# Reading a minibinder interface on FliN

The surface at issue on FliN, a flagellar motor switch protein from Spirochaetales, combines an extended strand, whose backbone offers hydrogen bonds, with a short helix and a neighbouring patch of hydrophobic side chains. A 70-residue minibinder is modelled across it.

Target sequence: MKLDAVKDVTVPVTVVLGENRIRIEDLHRMGEGSIVELTSIAGEPVELYASGEKVAEGEVVIIDENFGLRITKLSDEGGRYAGIPRLL

Starting binder: SPLALEIEAGRRRAAPNSSDDEAFRIRRITFEQPSPDTAVLEAEYNNGSRLRFTVTDGLLRVTLDIAPSS

Folding the sequences together gives this model.
Amino acid sequence: MKLDAVKDVTVPVTVVLGENRIRIEDLHRMGEGSIVELTSIAGEPVELYASGEKVAEGEVVIIDENFGLRITKLSDEGGRYAGIPRLL
Amino acid sequence: SPLALEIEAGRRRAAPNSSDDEAFRIRRITFEQPSPDTAVLEAEYNNGSRLRFTVTDGLLRVTLDIAPSS
Repeated sequence: MKLDAVKDVTVPVTVVLGENRIRIEDLHRMGEGSIVELTSIAGEPVELYASGEKVAEGEVVIIDENFGLRITKLSDEGGRYAGIPRLL
Repeated sequence: SPLALEIEAGRRRAAPNSSDDEAFRIRRITFEQPSPDTAVLEAEYNNGSRLRFTVTDGLLRVTLDIAPSS
């Protein structure tokens, strides 16, 4: 029925990449090509959220001018991780 | 299909001629300031992903919303 109809569900995912300190006026000047340093980036666990819930932690990695996420810890067992996309 | 993400973390600048020219590009950048202490800049990529920069009281938090592929 409704539960059985979910076969191509994709889950929107939010990754918290990092933080820093910045003025709003500096943010307003940003555009394509801007570079921002983050204090919580590669080598530190980042949190992966799906539908507002934390589902995993991982490491941001850089691969050929792109970044990816290596999952290092899952938030739960028992199938909640079904449907978490592999980011690569 | 794998998701392609691009972010500059201040360590390395991307060369302009990666493969997958059509993989993702910034479609639009918007800026909003809902209050004197809060502002949001959001870059929407052509694959639907959104890179959001939120500043609240001088604290920047950067999040990436990864678009599901259809």

All structures and outcomes here are computed, with the effect of each change inferred from a predicted complex and never measured. Every substitution is in the binder. Each mutant is made from and compared with the reference, meaning the best design so far, which is initially the starting binder.

## Phe53Glu and Leu64Val

Do Phe53Glu and Leu64Val improve predicted binding?

Result: No, they make it worse. Phe53 rests against the target's Leu27, Met30 and Val36, whereas glutamate reaches only Leu27. Val64 keeps leucine's contacts and adds packing against the target's Val15. Replacing an aromatic ring with a charge on a greasy patch is a plausible cost, though the two effects cannot be separated.

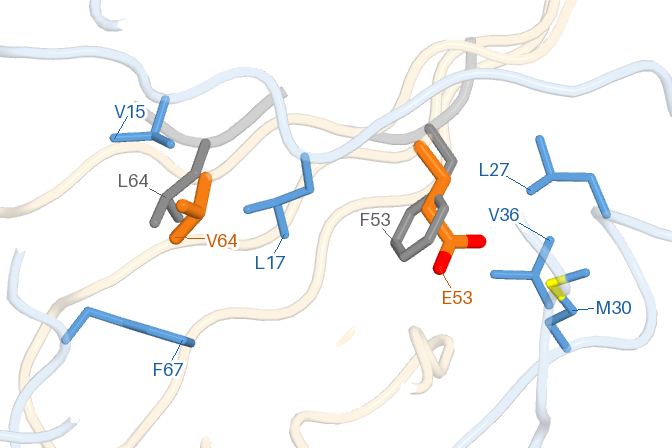
Phe53Glu and Leu64Val, with old side chains in gray, new ones in orange and target residues Val15, Leu17, Leu27, Met30, Val36 and Phe67 in blue. Each close-up shows one of several predicted models, with close polar atoms joined by dashes; the text goes by what most predictions agree on, which may be fewer bonds.

## Leu64Pro and Ile66Thr

Are Leu64Pro and Ile66Thr predicted to make the binder stickier?

Result: No, far less sticky. In the reference, Leu64 and Ile66 form backbone hydrogen bonds with the target's Val15 and Val13. The mutant cannot be placed reliably. Proline lacks an amide hydrogen and may break this strand pairing, while threonine offers less hydrophobic surface than isoleucine.

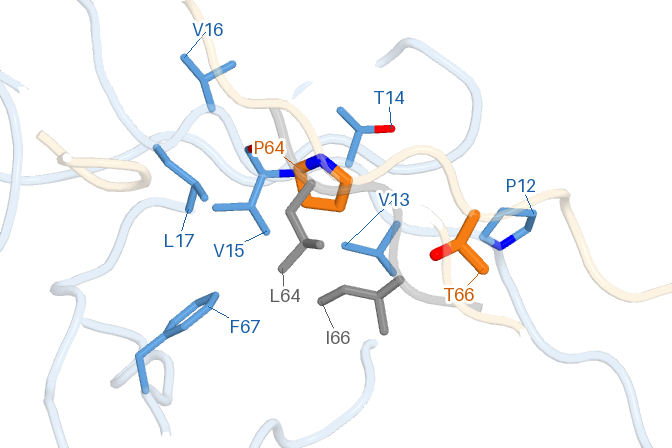
Leu64Pro and Ile66Thr overlaid on the reference pose, near target Val13, Val15, Leu17 and Phe67.

## Val62Met

Could Val62Met cost the binder some of its predicted grip?

Result: Yes, the grip loosens. Both residues pair with the backbone of the target's Leu17 and Gly18 and touch its Leu17 and Leu38, so the contacts do not explain the loss. Compact, β-branched valine may suit this strand better than long, flexible methionine.

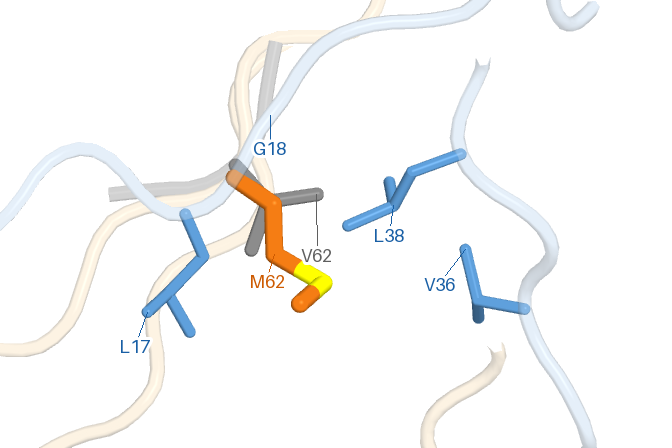
Val62Met with target Leu17, Gly18, Val36 and Leu38.

## Thr63Ser

What is the predicted binding outcome of Thr63Ser?

Result: No meaningful shift. Threonine lies against the target's Thr14 and Val16, while serine, a methyl group smaller, only grazes that strand. This packing appears to contribute little.

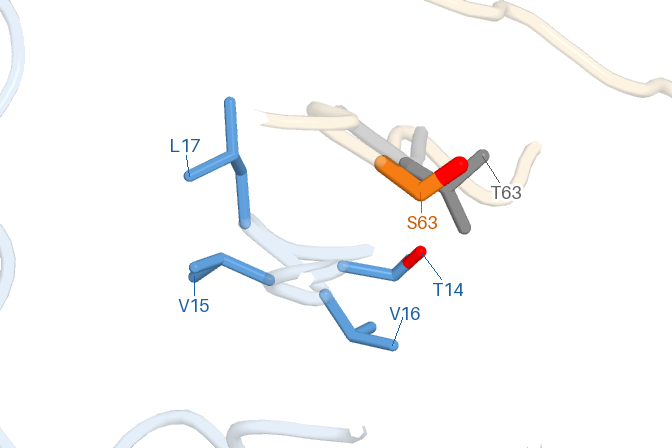
Thr63Ser with target Thr14, Val15, Val16 and Leu17.

## Asp65Ser

After Asp65Ser, is the binder expected to bind more or less avidly?

Result: Apparently neither. Aspartate's hydrogen bond to the target's Thr14 gives way to a faint touch. Such a bond may be worth little when water can satisfy the same groups.

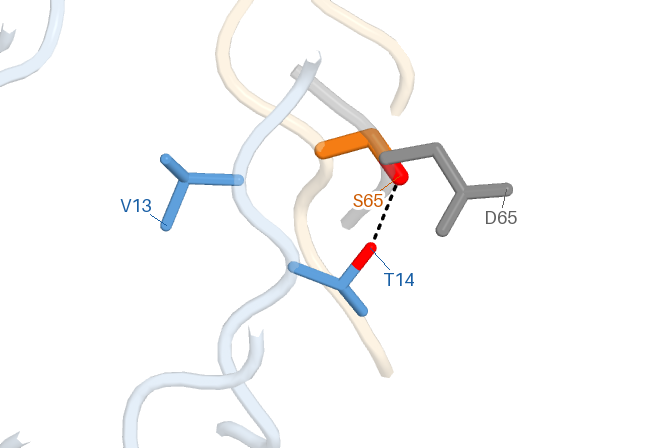
Asp65Ser with target Val13 and Thr14.

## Pro68His

Does Pro68His improve predicted binding?

Result: No, it is roughly neutral. Proline leans on the target's Thr10, and histidine finds no lasting partner. This contact near the binder's tail seems dispensable.

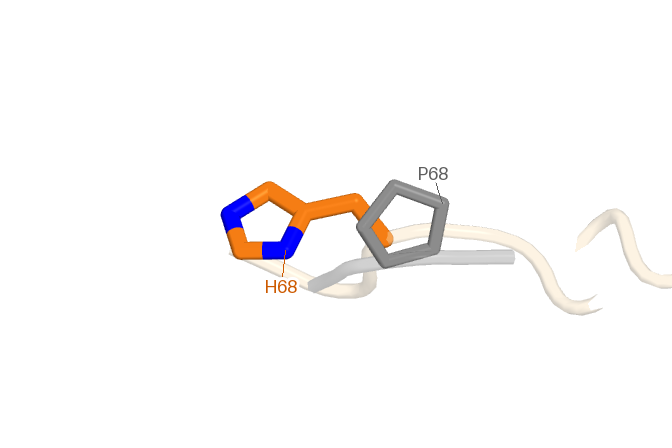
Pro68His, with the old binder overlaid on the new pose and no target residue close enough to draw.

## Ile7Leu and Ser69Ala

Do Ile7Leu and Ser69Ala make the modelled binder stickier?

Result: No, about equally sticky. Ile7 has no steady partner, but Leu7 meets the target's Gly31 and forms backbone hydrogen bonds with its Gly33 and Ser34. Ala69 loses serine's slight touch on the target's Thr10. The new contacts bring no net gain, and the starting binder remains the reference.

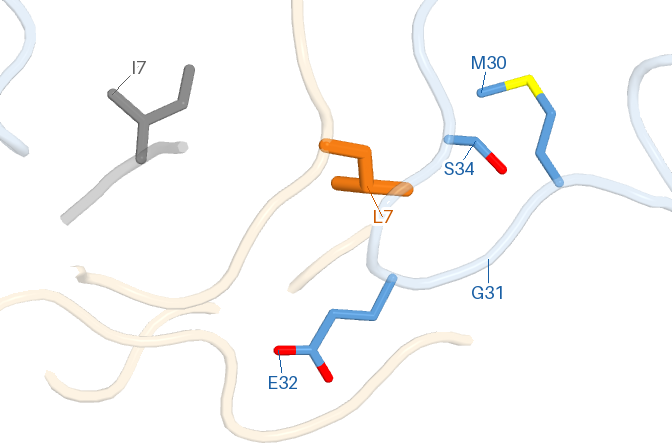
Ile7Leu near target Met30, Gly31, Glu32 and Ser34, with the old binder overlaid on the new pose.

## Gly58Tyr and Leu64Arg

Could Gly58Tyr and Leu64Arg weaken the predicted grip?

Result: Yes, it loosens greatly. In the reference, Gly58 bonds to the backbone of the target's Ile22, and Leu64 nestles against its Leu17 and Phe67. The mutant has no dependable placement. Tyrosine may strain a loop suited to glycine, and arginine may bring a charge into hydrophobic surroundings.

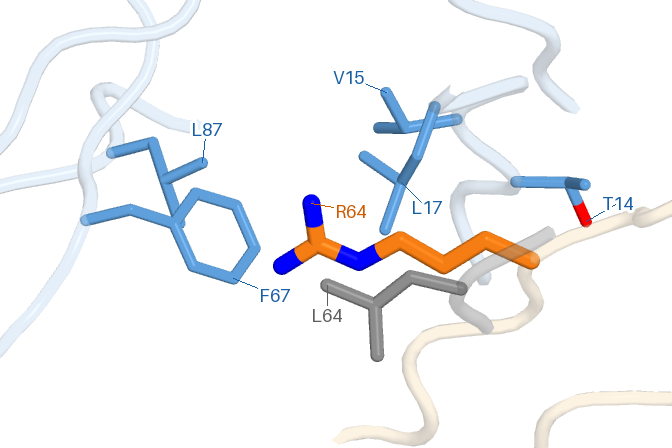
Leu64Arg overlaid on the reference pose, near target Val15, Leu17, Phe67 and Leu87.

## Leu5Val and Ser69Ala

What is the computed binding outcome of Leu5Val and Ser69Ala?

Result: An improvement. Leu5 makes no steady contact, whereas Val5 pairs with the backbone of the target's Val36 and touches its Leu38. The binder's Leu3 also reaches the target's Ser40, while Ala69 again makes no lasting contact. Valine's preference for strands could help this second stretch of pairing form, although neither substitution is tested alone. Both carry forward into the new reference.

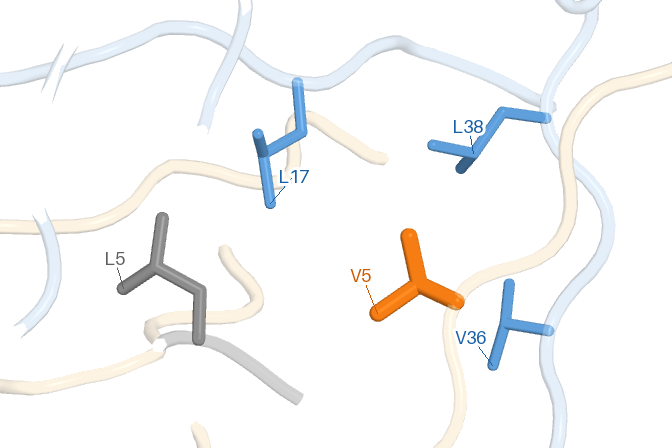
Leu5Val near target Leu17, Val36 and Leu38, with the old binder overlaid on the new pose.

## Phe31Val

After Phe31Val, is binding predicted to be more or less avid?

Result: It looks unchanged. Phenylalanine covers Leu27 and His28 on the target's helix, which valine merely brushes, and the binder's Ala9 and Phe53 also lose some packing. A new hydrogen bond from the binder's Gln33 to that histidine may compensate.

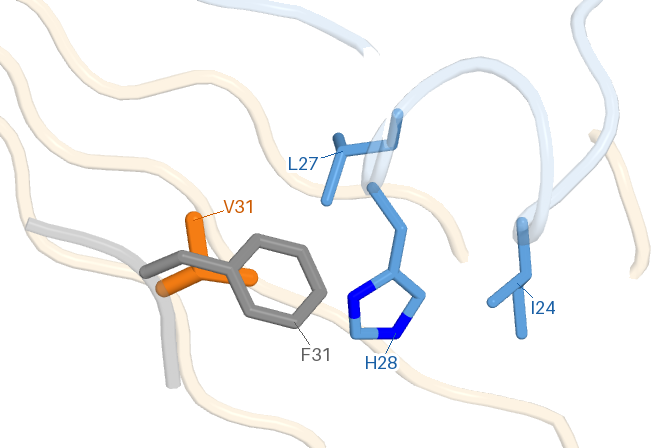
Phe31Val with target Ile24, Leu27 and His28.

## Glu6Lys and Leu60Lys

Do Glu6Lys and Leu60Lys improve predicted binding?

Result: No, they make it much worse. In the reference, Glu6 lies against the target's Ile35, and Leu60 pairs with its Asn20 and packs against its Ile22. The mutant's position is too uncertain to read contacts from. Lysine may fit poorly in the hydrophobic space at position 60, but the charge reversal at position 6 could also matter.

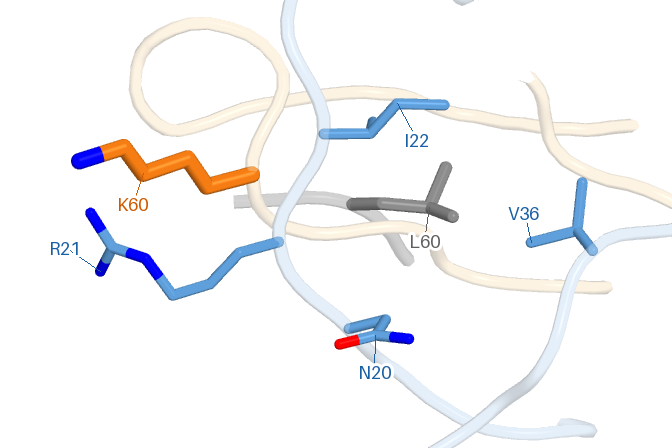
Leu60Lys overlaid on the reference pose, near target Asn20, Arg21, Ile22 and Val36.

## Ala39Met and Asn47Val

Are Ala39Met and Asn47Val expected to make the binder stickier?

Result: No, less sticky. Met39 keeps alanine's contact with the target's Ile24 and extends to its Leu27. Val47 trades asparagine's hydrogen bond to the backbone of the target's Glu65 for packing against its Asn66. The lost bond, or crowding by methionine, may outweigh the added packing.

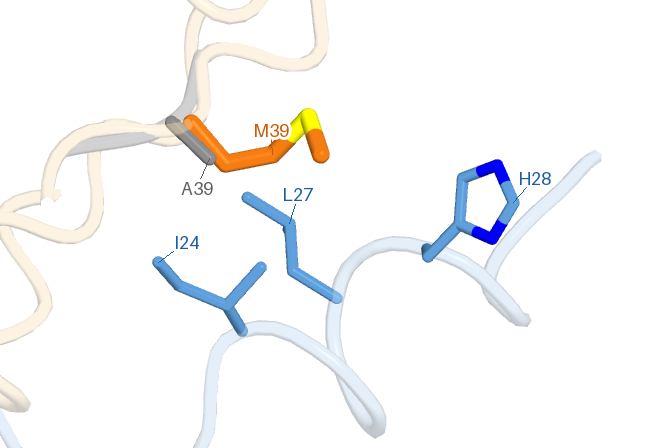
Ala39Met with target Ile24, Leu27 and His28.

## Ser1Gly and Leu60Thr

Could Ser1Gly and Leu60Thr cost the binder some modelled grip?

Result: Yes, the grip loosens. Gly1 loses serine's backbone bond to the target's Ala42. Thr60 still pairs with the target's Asn20 and adds a bond to its Ile22 backbone, but the binder's Gly58 loses its own bond there, and its Val55 leaves the target's Ile22 and Leu27. A small polar residue may support this corner less well than leucine, though both substitutions could contribute.

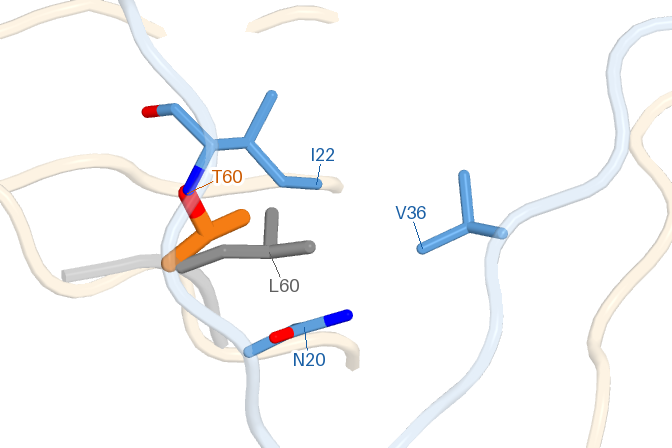
Leu60Thr with target Asn20, Ile22 and Val36.

## Phe24Tyr

What is the predicted binding outcome of Phe24Tyr?

Result: No meaningful shift. The ring stays against the target's Phe67 and exchanges its Ile62 for its Glu65, while the binder's Ile66 loses some packing. This loop position appears to have room for a hydroxyl without profiting from it.

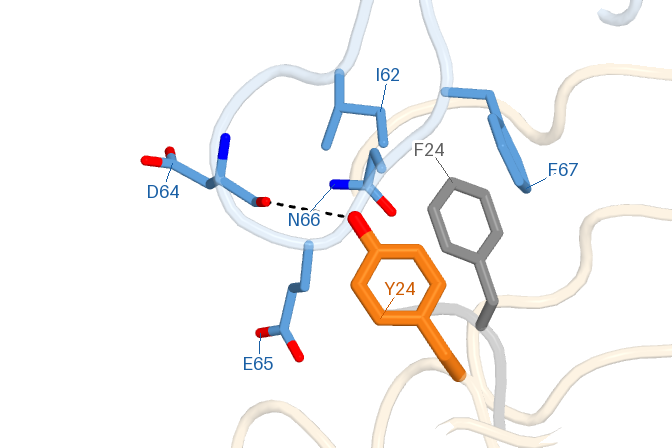
Phe24Tyr with target Ile62, Glu65 and Phe67.

## Pro2Asp and Leu3Tyr

After Pro2Asp and Leu3Tyr, does the modelled binder bind more or less avidly?

Result: Apparently neither. Pro2 only skims the target, and aspartate puts a like charge near its Glu37. Tyr3 keeps leucine's hold on the target's Leu38 but lets go of its Ser40. The binder's Tyr45 newly touches the target's Phe67, perhaps offsetting these drawbacks.

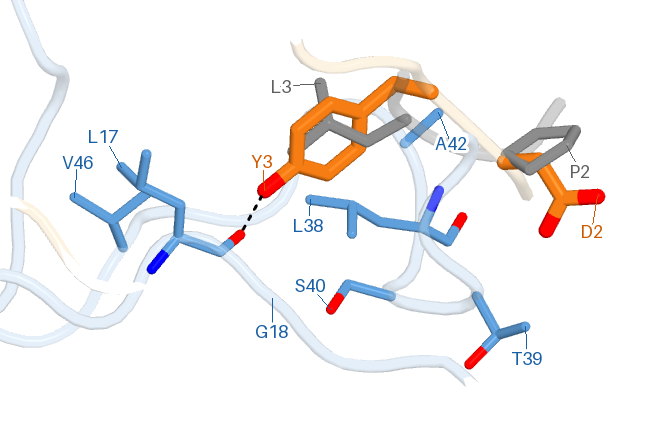
Pro2Asp and Leu3Tyr with target Leu38, Thr39, Ser40 and Ala42.

## Leu41Tyr and Thr63Ile

Do Leu41Tyr and Thr63Ile improve predicted binding?

Result: No, they are roughly neutral. Tyr41 retains leucine's packing against the target's Leu27 and Met30 and adds a hydrogen bond to the Met30 backbone. However, the binder's Ile26 and Ile29 lose contacts with the adjoining target loop, so gains and losses may cancel. Ile63 touches the same residues as threonine.

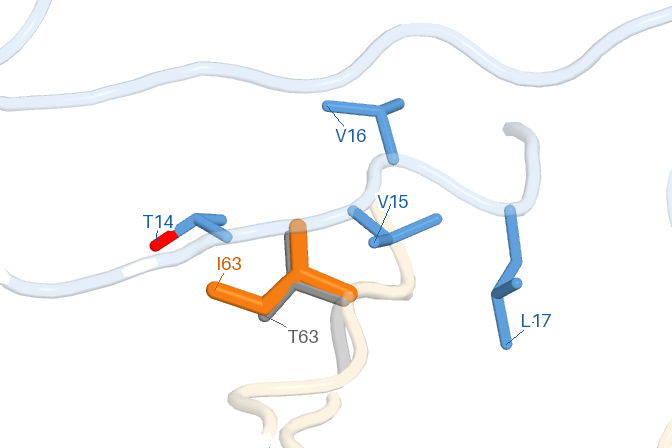
Thr63Ile with target Thr14, Val15, Val16 and Leu17.

## Arg12Leu and Pro16Ile

Are Arg12Leu and Pro16Ile predicted to make the binder stickier?

Result: Yes, stickier. Neither original residue has a steady partner, but the pose now shifts. Leu12 pairs with the target's Leu38 and packs against it and Ser40. Ile16 rests on the target's Gly31 and Glu32 and forms backbone bonds with its Gly33 and Ser34. The binder's Ser1 and Leu3 give up contacts, its Val5 and Ile7 reach the target's Leu17 and Ala42, and its Arg11 forms a salt bridge with the target's Glu37.

Removing proline frees a backbone amide, and leucine suits a hydrophobic neighbour, so together they may let the binder's second strand take over the pairing. Both carry forward into the new reference.

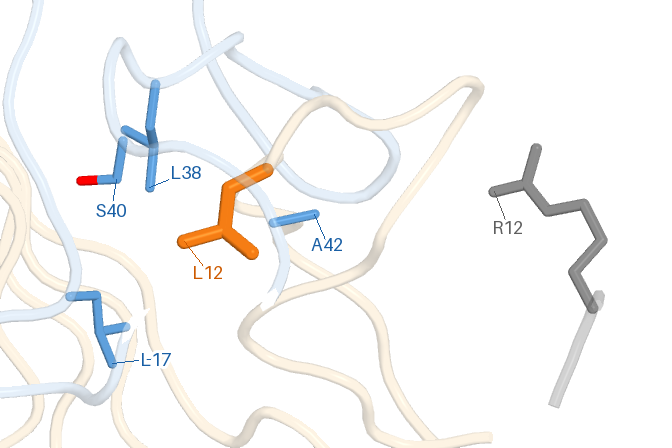
Arg12Leu near target Leu17, Leu38, Ser40 and Ala42, with the old binder overlaid on the new pose.

## Ala23Arg

Could Ala23Arg cost the binder some of its predicted grip?

Result: No, the grip tightens. Alanine touches the target's Glu65, yet arginine has no steady contact, so no direct salt bridge explains the gain. The binder's Ala14 and Phe24 shed some packing, its Val5 and Arg11 reach the target's Phe67 and Ile41, and its Leu12 adds a backbone bond to the target's Ser40. The benefit is probably indirect, and the substitution is kept.

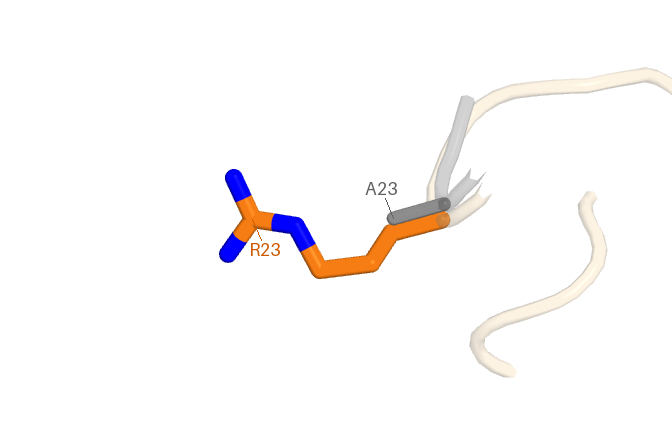
Ala23Arg, with the old binder overlaid on the new pose and no target residue close enough to draw.

## The resulting design

The best design carries Leu5Val, Arg12Leu, Pro16Ile, Ala23Arg and Ser69Ala. It is predicted to bind far better than the starting binder, with a confidently modelled interface.

Final binder: SPLAVEIEAGRLRAAINSSDDERFRIRRITFEQPSPDTAVLEAEYNNGSRLRFTVTDGLLRVTLDIAPAS

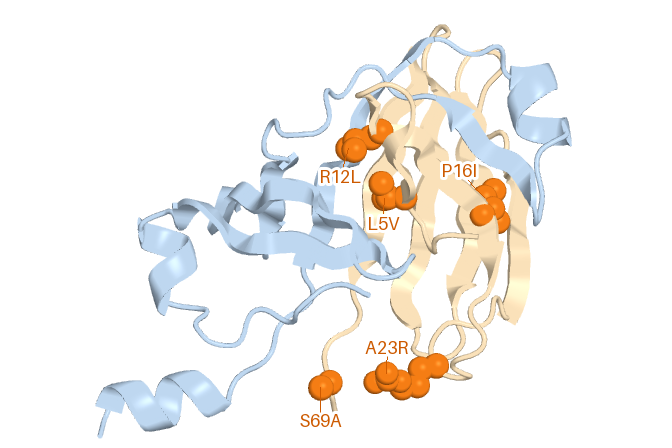
The whole final complex, with the target pale blue, the binder pale orange and side chains that differ from the start as orange spheres.

## What FliN wants from a binder

The predictions favor backbone pairing along two stretches of the target. Binder Gly58, Leu60, Val62, Leu64 and Ile66 follow the stretch from target Val13 to Ile22, while binder Gly10, Leu12, Ala14 and Ile16 follow the stretch from target Gly33 to Ala42.

They also favor hydrophobic side chains beside these bonds: valine over methionine at binder position 62, leucine at 12, 60 and 64, and isoleucine at 16 and 66. Binder Val5 and Leu64 meet the target's Phe67, and binder Leu41, Phe53 and Val55 cover the patch around its Leu27. Apart from position 62, these preferences rest on modelled contacts or paired substitutions. Binder positions 24, 31, 63, 65 and 68 tolerate the replacements tried, and arginine is favored over alanine at 23 without a lasting target contact.

The predictions argue against proline within a pairing strand, charges at binder positions 53, 60 and 64, and possibly bulk at Gly58. An extra contact alone is no assurance of better predicted binding.